Editing a nanobody against a universal stress protein

The target is a nucleotide-binding universal stress protein of the UspA family from Haloarchaeobius, or possibly one domain of it. The site combines one face of a helix with neighbouring strands and loops, including both ends of the chain.

Target sequence: MHVLVPIDGSEPSTRALAFGIDLAGRFDGELDVVHVGDPEVEVTEQLLEDAREQCGEAGVDATVDAVPEPTNESRLHYATKVGGRILELAEERGVDHIVMGSHGRSGVDEYVLGSAAKTVLDAQEYQVTVLP

The binder is a 120-residue nanobody, numbered sequentially along its chain.

Starting sequence: QVQLQESGGGLVQAGGSLRLSCAASGSTFNILIMGWYRQAPGKEREQVAGIFNRGSPTYADSVKGRFTISRDNDTVYLQMNSLKPEDTAVYYCAALAVPLSGDLVLIDYWGQGTQVTVSS

Predicted complex (target, then binder):
Amino acid sequence: MHVLVPIDGSEPSTRALAFGIDLAGRFDGELDVVHVGDPEVEVTEQLLEDAREQCGEAGVDATVDAVPEPTNESRLHYATKVGGRILELAEERGVDHIVMGSHGRSGVDEYVLGSAAKTVLDAQEYQVTVLP
Amino acid sequence: QVQLQESGGGLVQAGGSLRLSCAASGSTFNILIMGWYRQAPGKEREQVAGIFNRGSPTYADSVKGRFTISRDNDTVYLQMNSLKPEDTAVYYCAALAVPLSGDLVLIDYWGQGTQVTVSS
Repeated sequence: MHVLVPIDGSEPSTRALAFGIDLAGRFDGELDVVHVGDPEVEVTEQLLEDAREQCGEAGVDATVDAVPEPTNESRLHYATKVGGRILELAEERGVDHIVMGSHGRSGVDEYVLGSAAKTVLDAQEYQVTVLP
Repeated sequence: QVQLQESGGGLVQAGGSLRLSCAASGSTFNILIMGWYRQAPGKEREQVAGIFNRGSPTYADSVKGRFTISRDNDTVYLQMNSLKPEDTAVYYCAALAVPLSGDLVLIDYWGQGTQVTVSS
């Protein structure tokens, strides 16, 4: 069983990571934690380091990395680059379940579904747990 | 609350087959994972198989190629082929669920168990 958790440092994504860690820890499964963003910036490095520490403290063996937003539109027909990249990664990694925050760092209201989460849900390709 | 009801256990000769089923009932929950565990006398409970609503199933190494898990919504099945005396155990249905409302907390639910006995 393979769970994917997109993170961006927002409170919803932090709760999504905690939920994904708990879920993966209840069965002998794989956890992938990913940030869609520039892997070479200092903010990304800190985000990944914090996630690795959290996985390590829970005793969960996880892959934690960052991947850039897609620059080529030919592979994706999704409404957003971030949501489309998440779906692309899920297919590439053979993901069974996605756990994600309802919105990113710019979201302010639990009733407003962020564009990446909406893109992933609207695709209807994966089972998704969304944390507000 | 989720209630799990197993069926299909029994006595079978080695090399035979059994099909277990488990139906979940109750309200106000989303069941993420359903699966089967077993416990032989004097041994610890072990995972046999597990499955999300969609996706690839997981199997213990001891049952790969012989057992097949499948799921239709809130009903899970275990097809057990080429049964061996070592498969003799109480088989438990398990579900990992979250409430539909309130805090998203993972909750384990267990069936009462069904006896599988494989004679040599």

The structures and binding effects described here may be plausible, but all are computed and none is measured. Each trial edits the parent sequence, meaning the best binder so far, and is judged against it.

1. Q: The binder's Leu104, in CDR3, rests against the target's Phe19 and Leu131. Does Leu104 to Val sacrifice binding strength? A: No, predicted strength improves. Valine keeps both partners, and the binder's Leu32 now reaches the target's Leu23. The shorter hydrophobic side chain may let the nanobody settle more snugly against the helix. The edit joins the parent sequence.

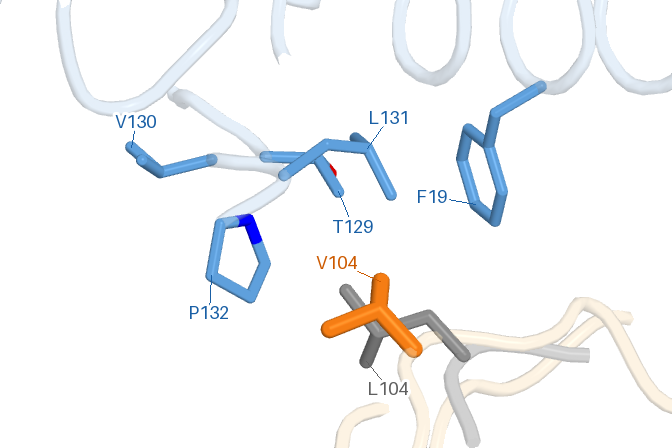
Leu104 to Val beside the target's Phe19 and Leu131, with the old side chain gray, the new one orange and target residues blue. The close-ups each come from a single predicted structure, whose polar contacts are dashed; some don't hold up in repeat predictions, and the text doesn't count them.

2. Q: Thr58, in the binder's CDR2, touches the target's Met1. Does Thr58 to Tyr make this a better binder? A: No, it is predicted to be a far worse one. The variant has no reliable docked position, so its contacts are unknown. A large ring probably cannot fit where threonine sits against the start of the target chain. Thr58 stays.

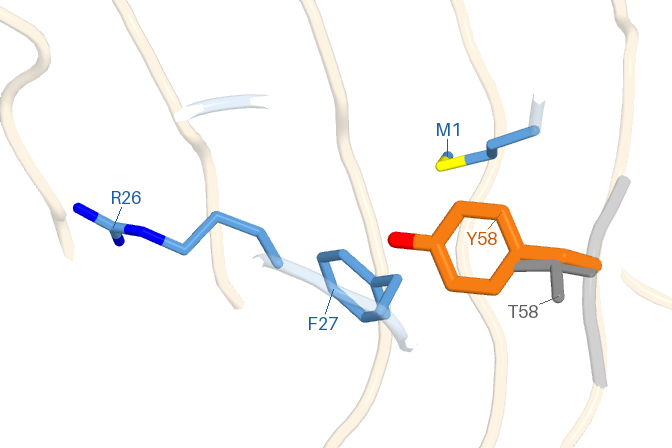
Thr58 to Tyr, laid onto the parent's pose, near the target's Met1, Arg26 and Phe27.

3. Q: The binder's Phe52, in CDR2, nestles among the target's Met1, Val3, Leu23, Asp96 and His97. Would you keep the Phe52 to His variant or drop it? A: Drop it; predicted binding suffers badly, and no convincing complex emerges. Histidine is aromatic too, but smaller and more polar, which likely suits the greasy methionine, valine and leucine side chains poorly.

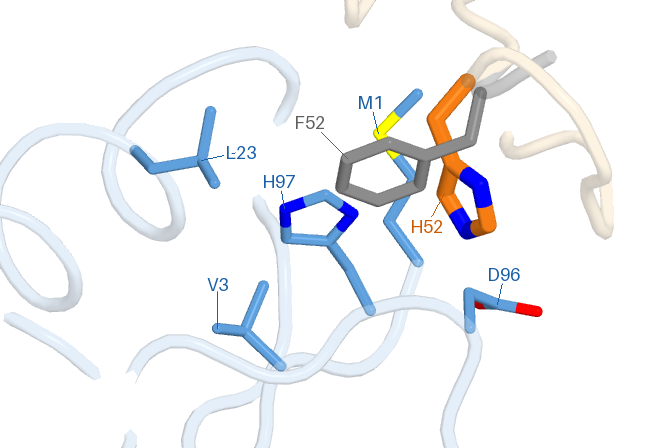
Phe52 to His, laid onto the parent's pose, among the target's Met1, Val3, Leu23, Asp96 and His97.

4. Q: Ala94, at the base of the binder's CDR3, makes no lasting contact with the target. What is the binding consequence of Ala94 to Tyr? A: Predicted binding is about the same. Tyrosine reaches the target's Phe27, but the binder's Ile33 loses touch with Leu23, and its Gln47 loses a hydrogen bond to the Phe27 backbone. Gain and losses seem to cancel, and the parent sequence keeps alanine.

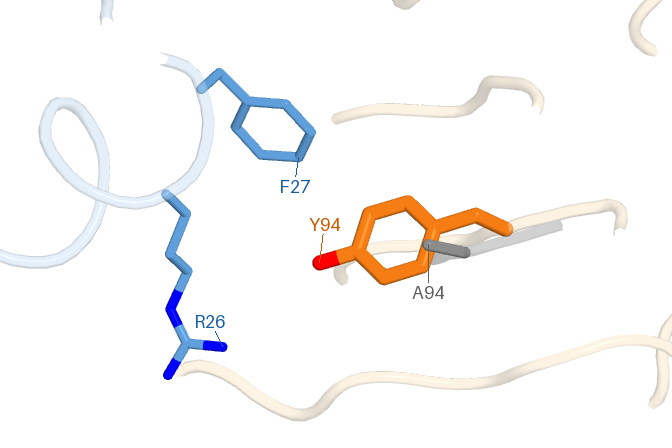
Ala94 to Tyr beside the target's Arg26 and Phe27.

5. Q: Consider again the binder's Phe52, in its hollow between the target's Met1, Val3, Leu23, Asp96 and His97. Before Phe52 to Ile goes on the order sheet, does it hurt binding? A: Yes, predicted binding suffers severely, and the variant cannot be placed with confidence. Since isoleucine is thoroughly nonpolar, hydrophobicity alone appears insufficient; the breadth of the flat ring probably matters too. Phe52 remains.

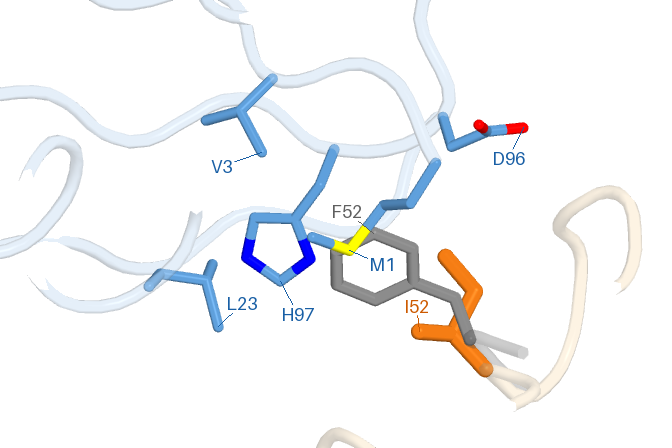
Phe52 to Ile among the target's Met1, Val3, Leu23, Asp96 and His97.

6. Q: The binder's Val104 lies against the target's Phe19 and Leu131. Does Val104 to Ala favour or disfavour binding? A: It disfavours binding in the prediction. Alanine retains Phe19 but not Leu131. Elsewhere, the binder's Leu106 gains a backbone hydrogen bond to the target's Arg26, while Ile33 parts from the target's Leu23 and Gln47 from its Phe27. Valine stays, apparently compact enough to fit yet large enough to bridge Phe19 and Leu131.

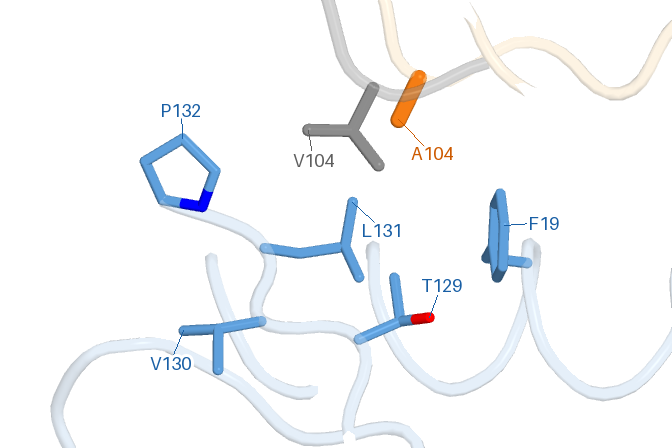
Val104 to Ala beside the target's Phe19 and Leu131.

7. Q: Gly50, in the binder's CDR2, only grazes the target's Met1 and Phe27. Does Gly50 to Tyr sacrifice binding strength? A: No, predicted strength is roughly preserved. Tyrosine presses against both residues and hydrogen-bonds to the Met1 backbone, and the binder's Leu32, Phe52 and Leu106 pick up contacts. However, its Ile33 loses the target's Met1 and Leu23, and its Tyr37 loses Phe27. The ring seems to displace existing packing about as much as it adds, so glycine is retained.

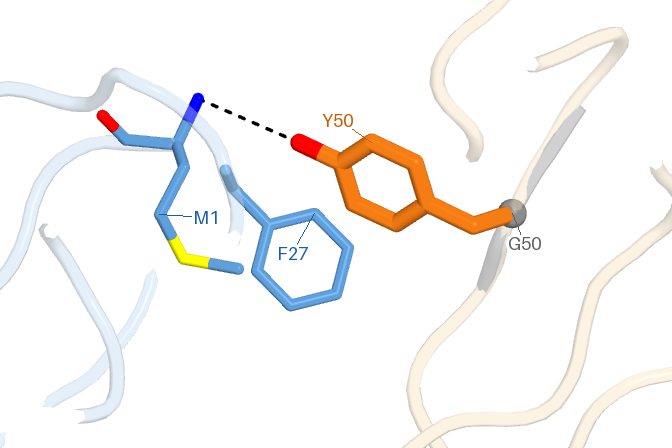
Gly50 to Tyr, with the old binder laid onto the new pose, beside the target's Met1 and Phe27.

8. Q: The binder's Phe52 still spans the target's Met1, Val3, Leu23, Asp96 and His97. Does Phe52 to Val make a better binder? A: No, the prediction is for a far worse one, with no dependable binding arrangement. Valine presumably leaves much of the hollow empty. Together with histidine and isoleucine, it suggests a need for both size and nonpolar character here. The parent sequence is unchanged.

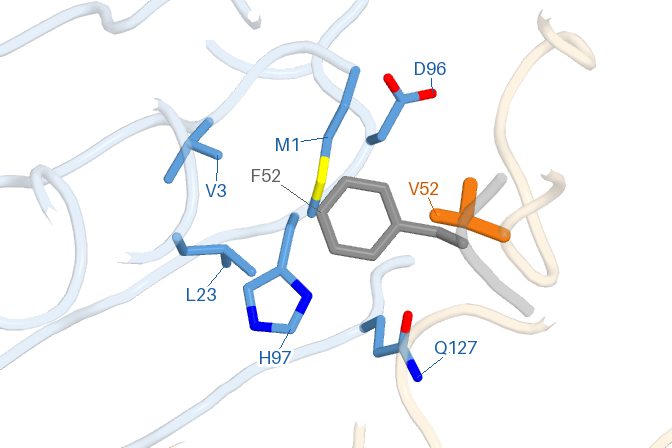
Phe52 to Val near the target's Met1, Val3, Leu23, Asp96 and His97.

9. Q: Leu106, in the binder's CDR3, lies along the target's helix, touching Phe19, Asp22, Leu23 and Arg26. Would you keep Leu106 to Pro or drop it? A: Drop it; computed binding falls sharply, and the docking becomes uncertain. Proline lacks leucine's reach and constrains the backbone, so it may both uncover the helix face and distort the loop.

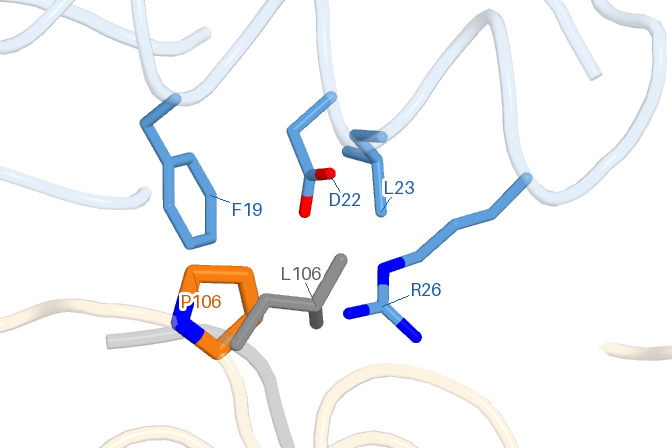
Leu106 to Pro beside the target's Phe19, Asp22, Leu23 and Arg26.

10. Q: The binder's Ile33, in CDR1, contacts the target's Met1, Leu23 and Phe27, while its Thr58 touches Met1. What follows for binding from Ile33 to Val together with Thr58 to Ser? A: Binding is predicted to be enhanced. Val33 keeps Met1 and Phe27 but gives up Leu23. Ser58 keeps Met1 and hydrogen-bonds to the Phe27 backbone, and the binder's Ser56 forms a backbone-to-backbone hydrogen bond with Met1. Trimming these side chains may let CDR2 draw closer, although neither edit can be credited alone. Both enter the parent sequence.

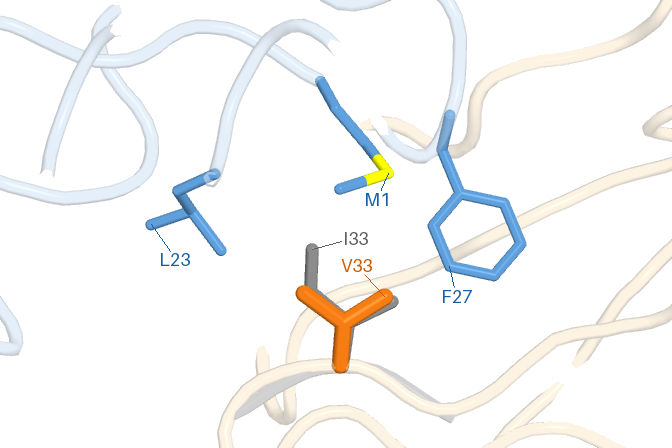
Ile33 to Val beside the target's Met1, Leu23 and Phe27.

11. Q: Asn30, in the binder's CDR1, has no consistent partner on the target. Before ordering Asn30 to Arg, should we expect it to hurt binding? A: No, it is predicted to help. Arginine hydrogen-bonds to the backbone of Val128, in the target's last strand. Its long side chain likely crosses a gap that asparagine cannot, adding an anchor at no apparent cost to other contacts. Arg30 is carried forward.

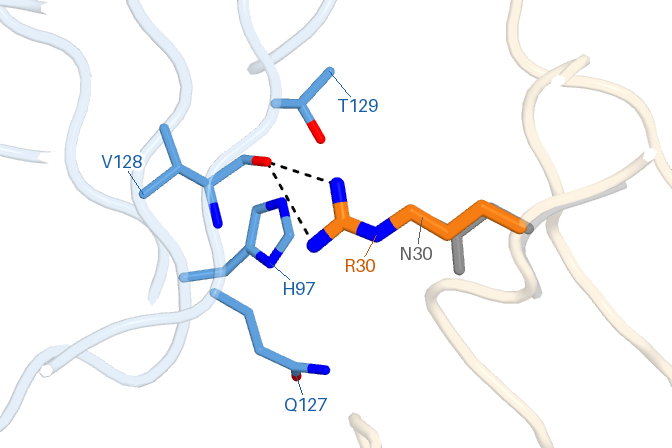
Asn30 to Arg near the target's His97, Gln127, Val128 and Thr129.

12. Q: The binder's Leu96, in CDR3, leans on the target's Arg26 and Phe27. Does Leu96 to Asp favour or disfavour binding? A: It strongly disfavours predicted binding, leaving no trustworthy model of the complex. An acid near arginine might look attractive, but this position probably serves to cover the phenylalanine ring and the hydrocarbon stem of the arginine, where burying a charge is costly. Leu96 stays.

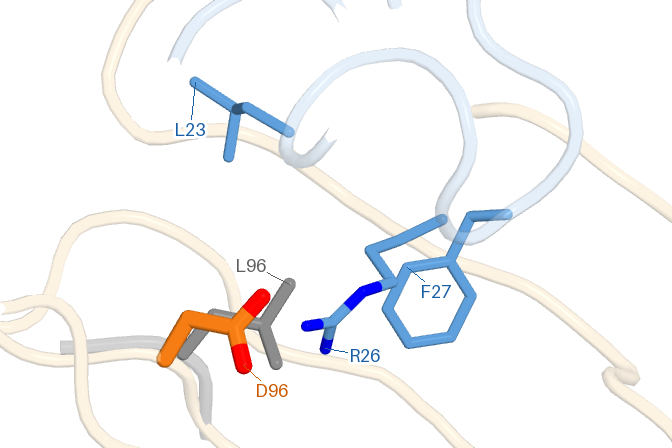
Leu96 to Asp, laid onto the parent's pose, near the target's Leu23, Arg26 and Phe27.

13. Q: Asp108, in the binder's CDR3, forms a salt bridge with the target's Arg26. Does Asp108 to Trp sacrifice binding strength? A: Yes, a great deal of predicted strength is sacrificed, and the binder finds no well-defined position. Tryptophan removes the charge pairing and adds considerable bulk; either could be responsible. The parent sequence keeps aspartate.

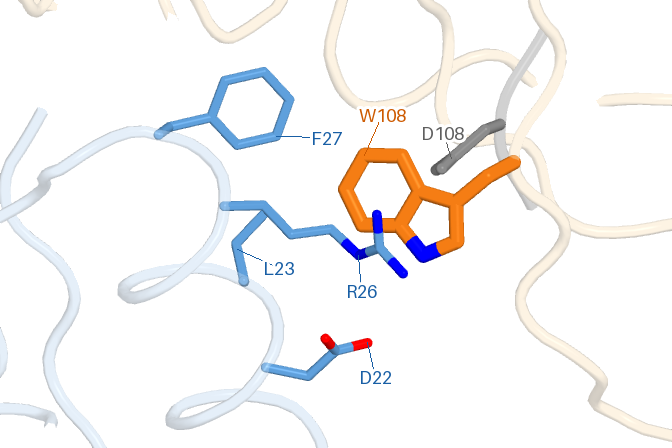
Asp108 to Trp near the target's Asp22, Leu23, Arg26 and Phe27.

14. Q: Return to the binder's Leu96, against the target's Arg26 and Phe27. Does Leu96 to Phe make a better binder? A: No, in the prediction it is hardly different. Phenylalanine touches the same residues. Set beside the aspartate variant, this suggests that the position needs nonpolar cover but is flexible about shape. With nothing gained, leucine remains.

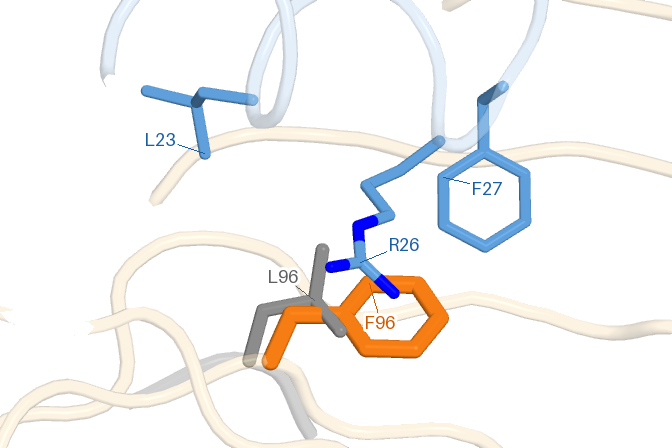
Leu96 to Phe near the target's Leu23, Arg26 and Phe27.

15. Q: The binder's Leu106 covers the target's Phe19, Asp22, Leu23 and Arg26. Would you keep or drop Leu106 to Gln? A: Drop it; predicted binding suffers, though less than with proline. Glutamine still lies against Phe19, Asp22 and Leu23, and hydrogen-bonds to Arg26 and the Phe19 backbone, while the binder's Leu96 loses the target's Phe27. The new bonds probably fail to repay the cost of putting a polar amide on a largely hydrophobic patch.

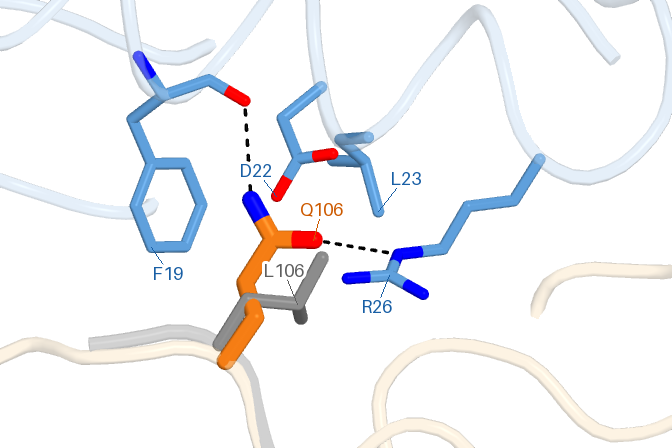
Leu106 to Gln beside the target's Phe19, Asp22, Leu23 and Arg26.

16. Q: In CDR2, the binder's Phe52 sits among the target's Met1, Val3, Leu23, Asp96 and His97, and its Gly55 just brushes Asp96. What is the binding consequence of Phe52 to Val combined with Gly55 to Ser? A: Predicted binding is greatly reduced, with no credible docked structure. Valine at 52 is already very damaging alone in an earlier parent, so the missing ring is the likely cause. Serine does not rescue it, and its own effect is unknown. Neither edit is kept.

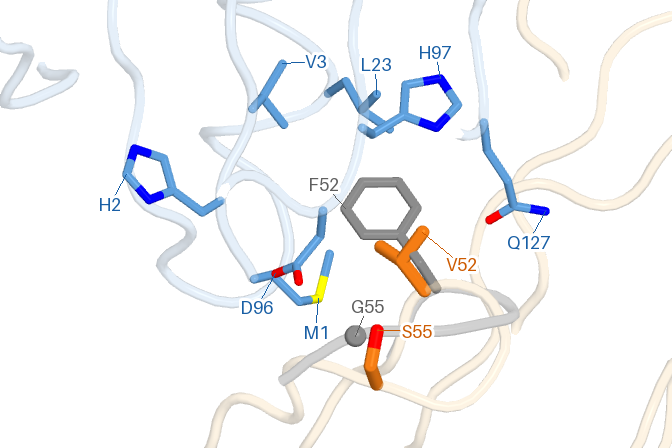
Phe52 to Val and Gly55 to Ser, laid onto the parent's pose, near the target's Met1, Val3, Leu23, Asp96 and His97.

The best design overall carries Asn30 to Arg, Ile33 to Val, Thr58 to Ser and Leu104 to Val. It is predicted to bind far better than the starting nanobody, with a confidently modelled interface.

Final sequence: QVQLQESGGGLVQAGGSLRLSCAASGSTFRILVMGWYRQAPGKEREQVAGIFNRGSPSYADSVKGRFTISRDNDTVYLQMNSLKPEDTAVYYCAALAVPLSGDVVLIDYWGQGTQVTVSS

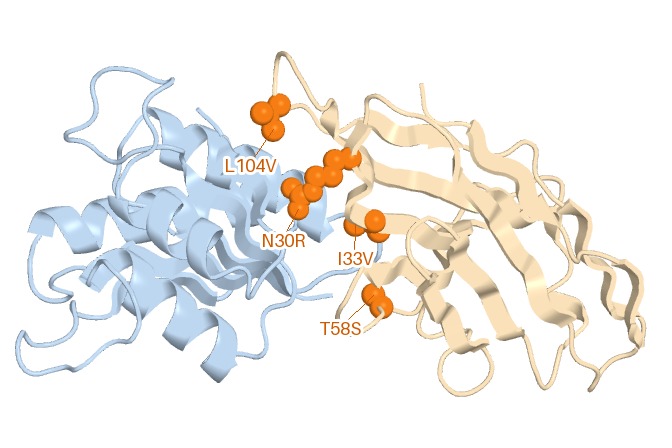
The whole final complex, with the target pale blue, the binder pale orange and the side chains that differ from the start as orange spheres.

For this target, the predictions favour a hydrophobic centre with polar anchors around it. On the binder, Phe52 fills the hollow by the target's Met1, Val3 and Leu23, and Leu106 covers the helix face. Position 96 takes leucine or phenylalanine against the target's Arg26 and Phe27, while valine is the best size tried at 104, between its Phe19 and Leu131. The binder's Asp108 pairs with the target's Arg26, and its Arg30 reaches the Val128 backbone. Near the target's Met1 and Phe27, the compact Val33 and Ser58 are favoured as a pair.

The predictions argue against smaller or more polar residues at binder position 52, proline or glutamine at 106, aspartate at 96, alanine at 104, and bulky rings at 58 or 108. Tyrosine at 50 or 94 brings no net computed benefit: new contacts appear most useful when they leave the existing packing intact.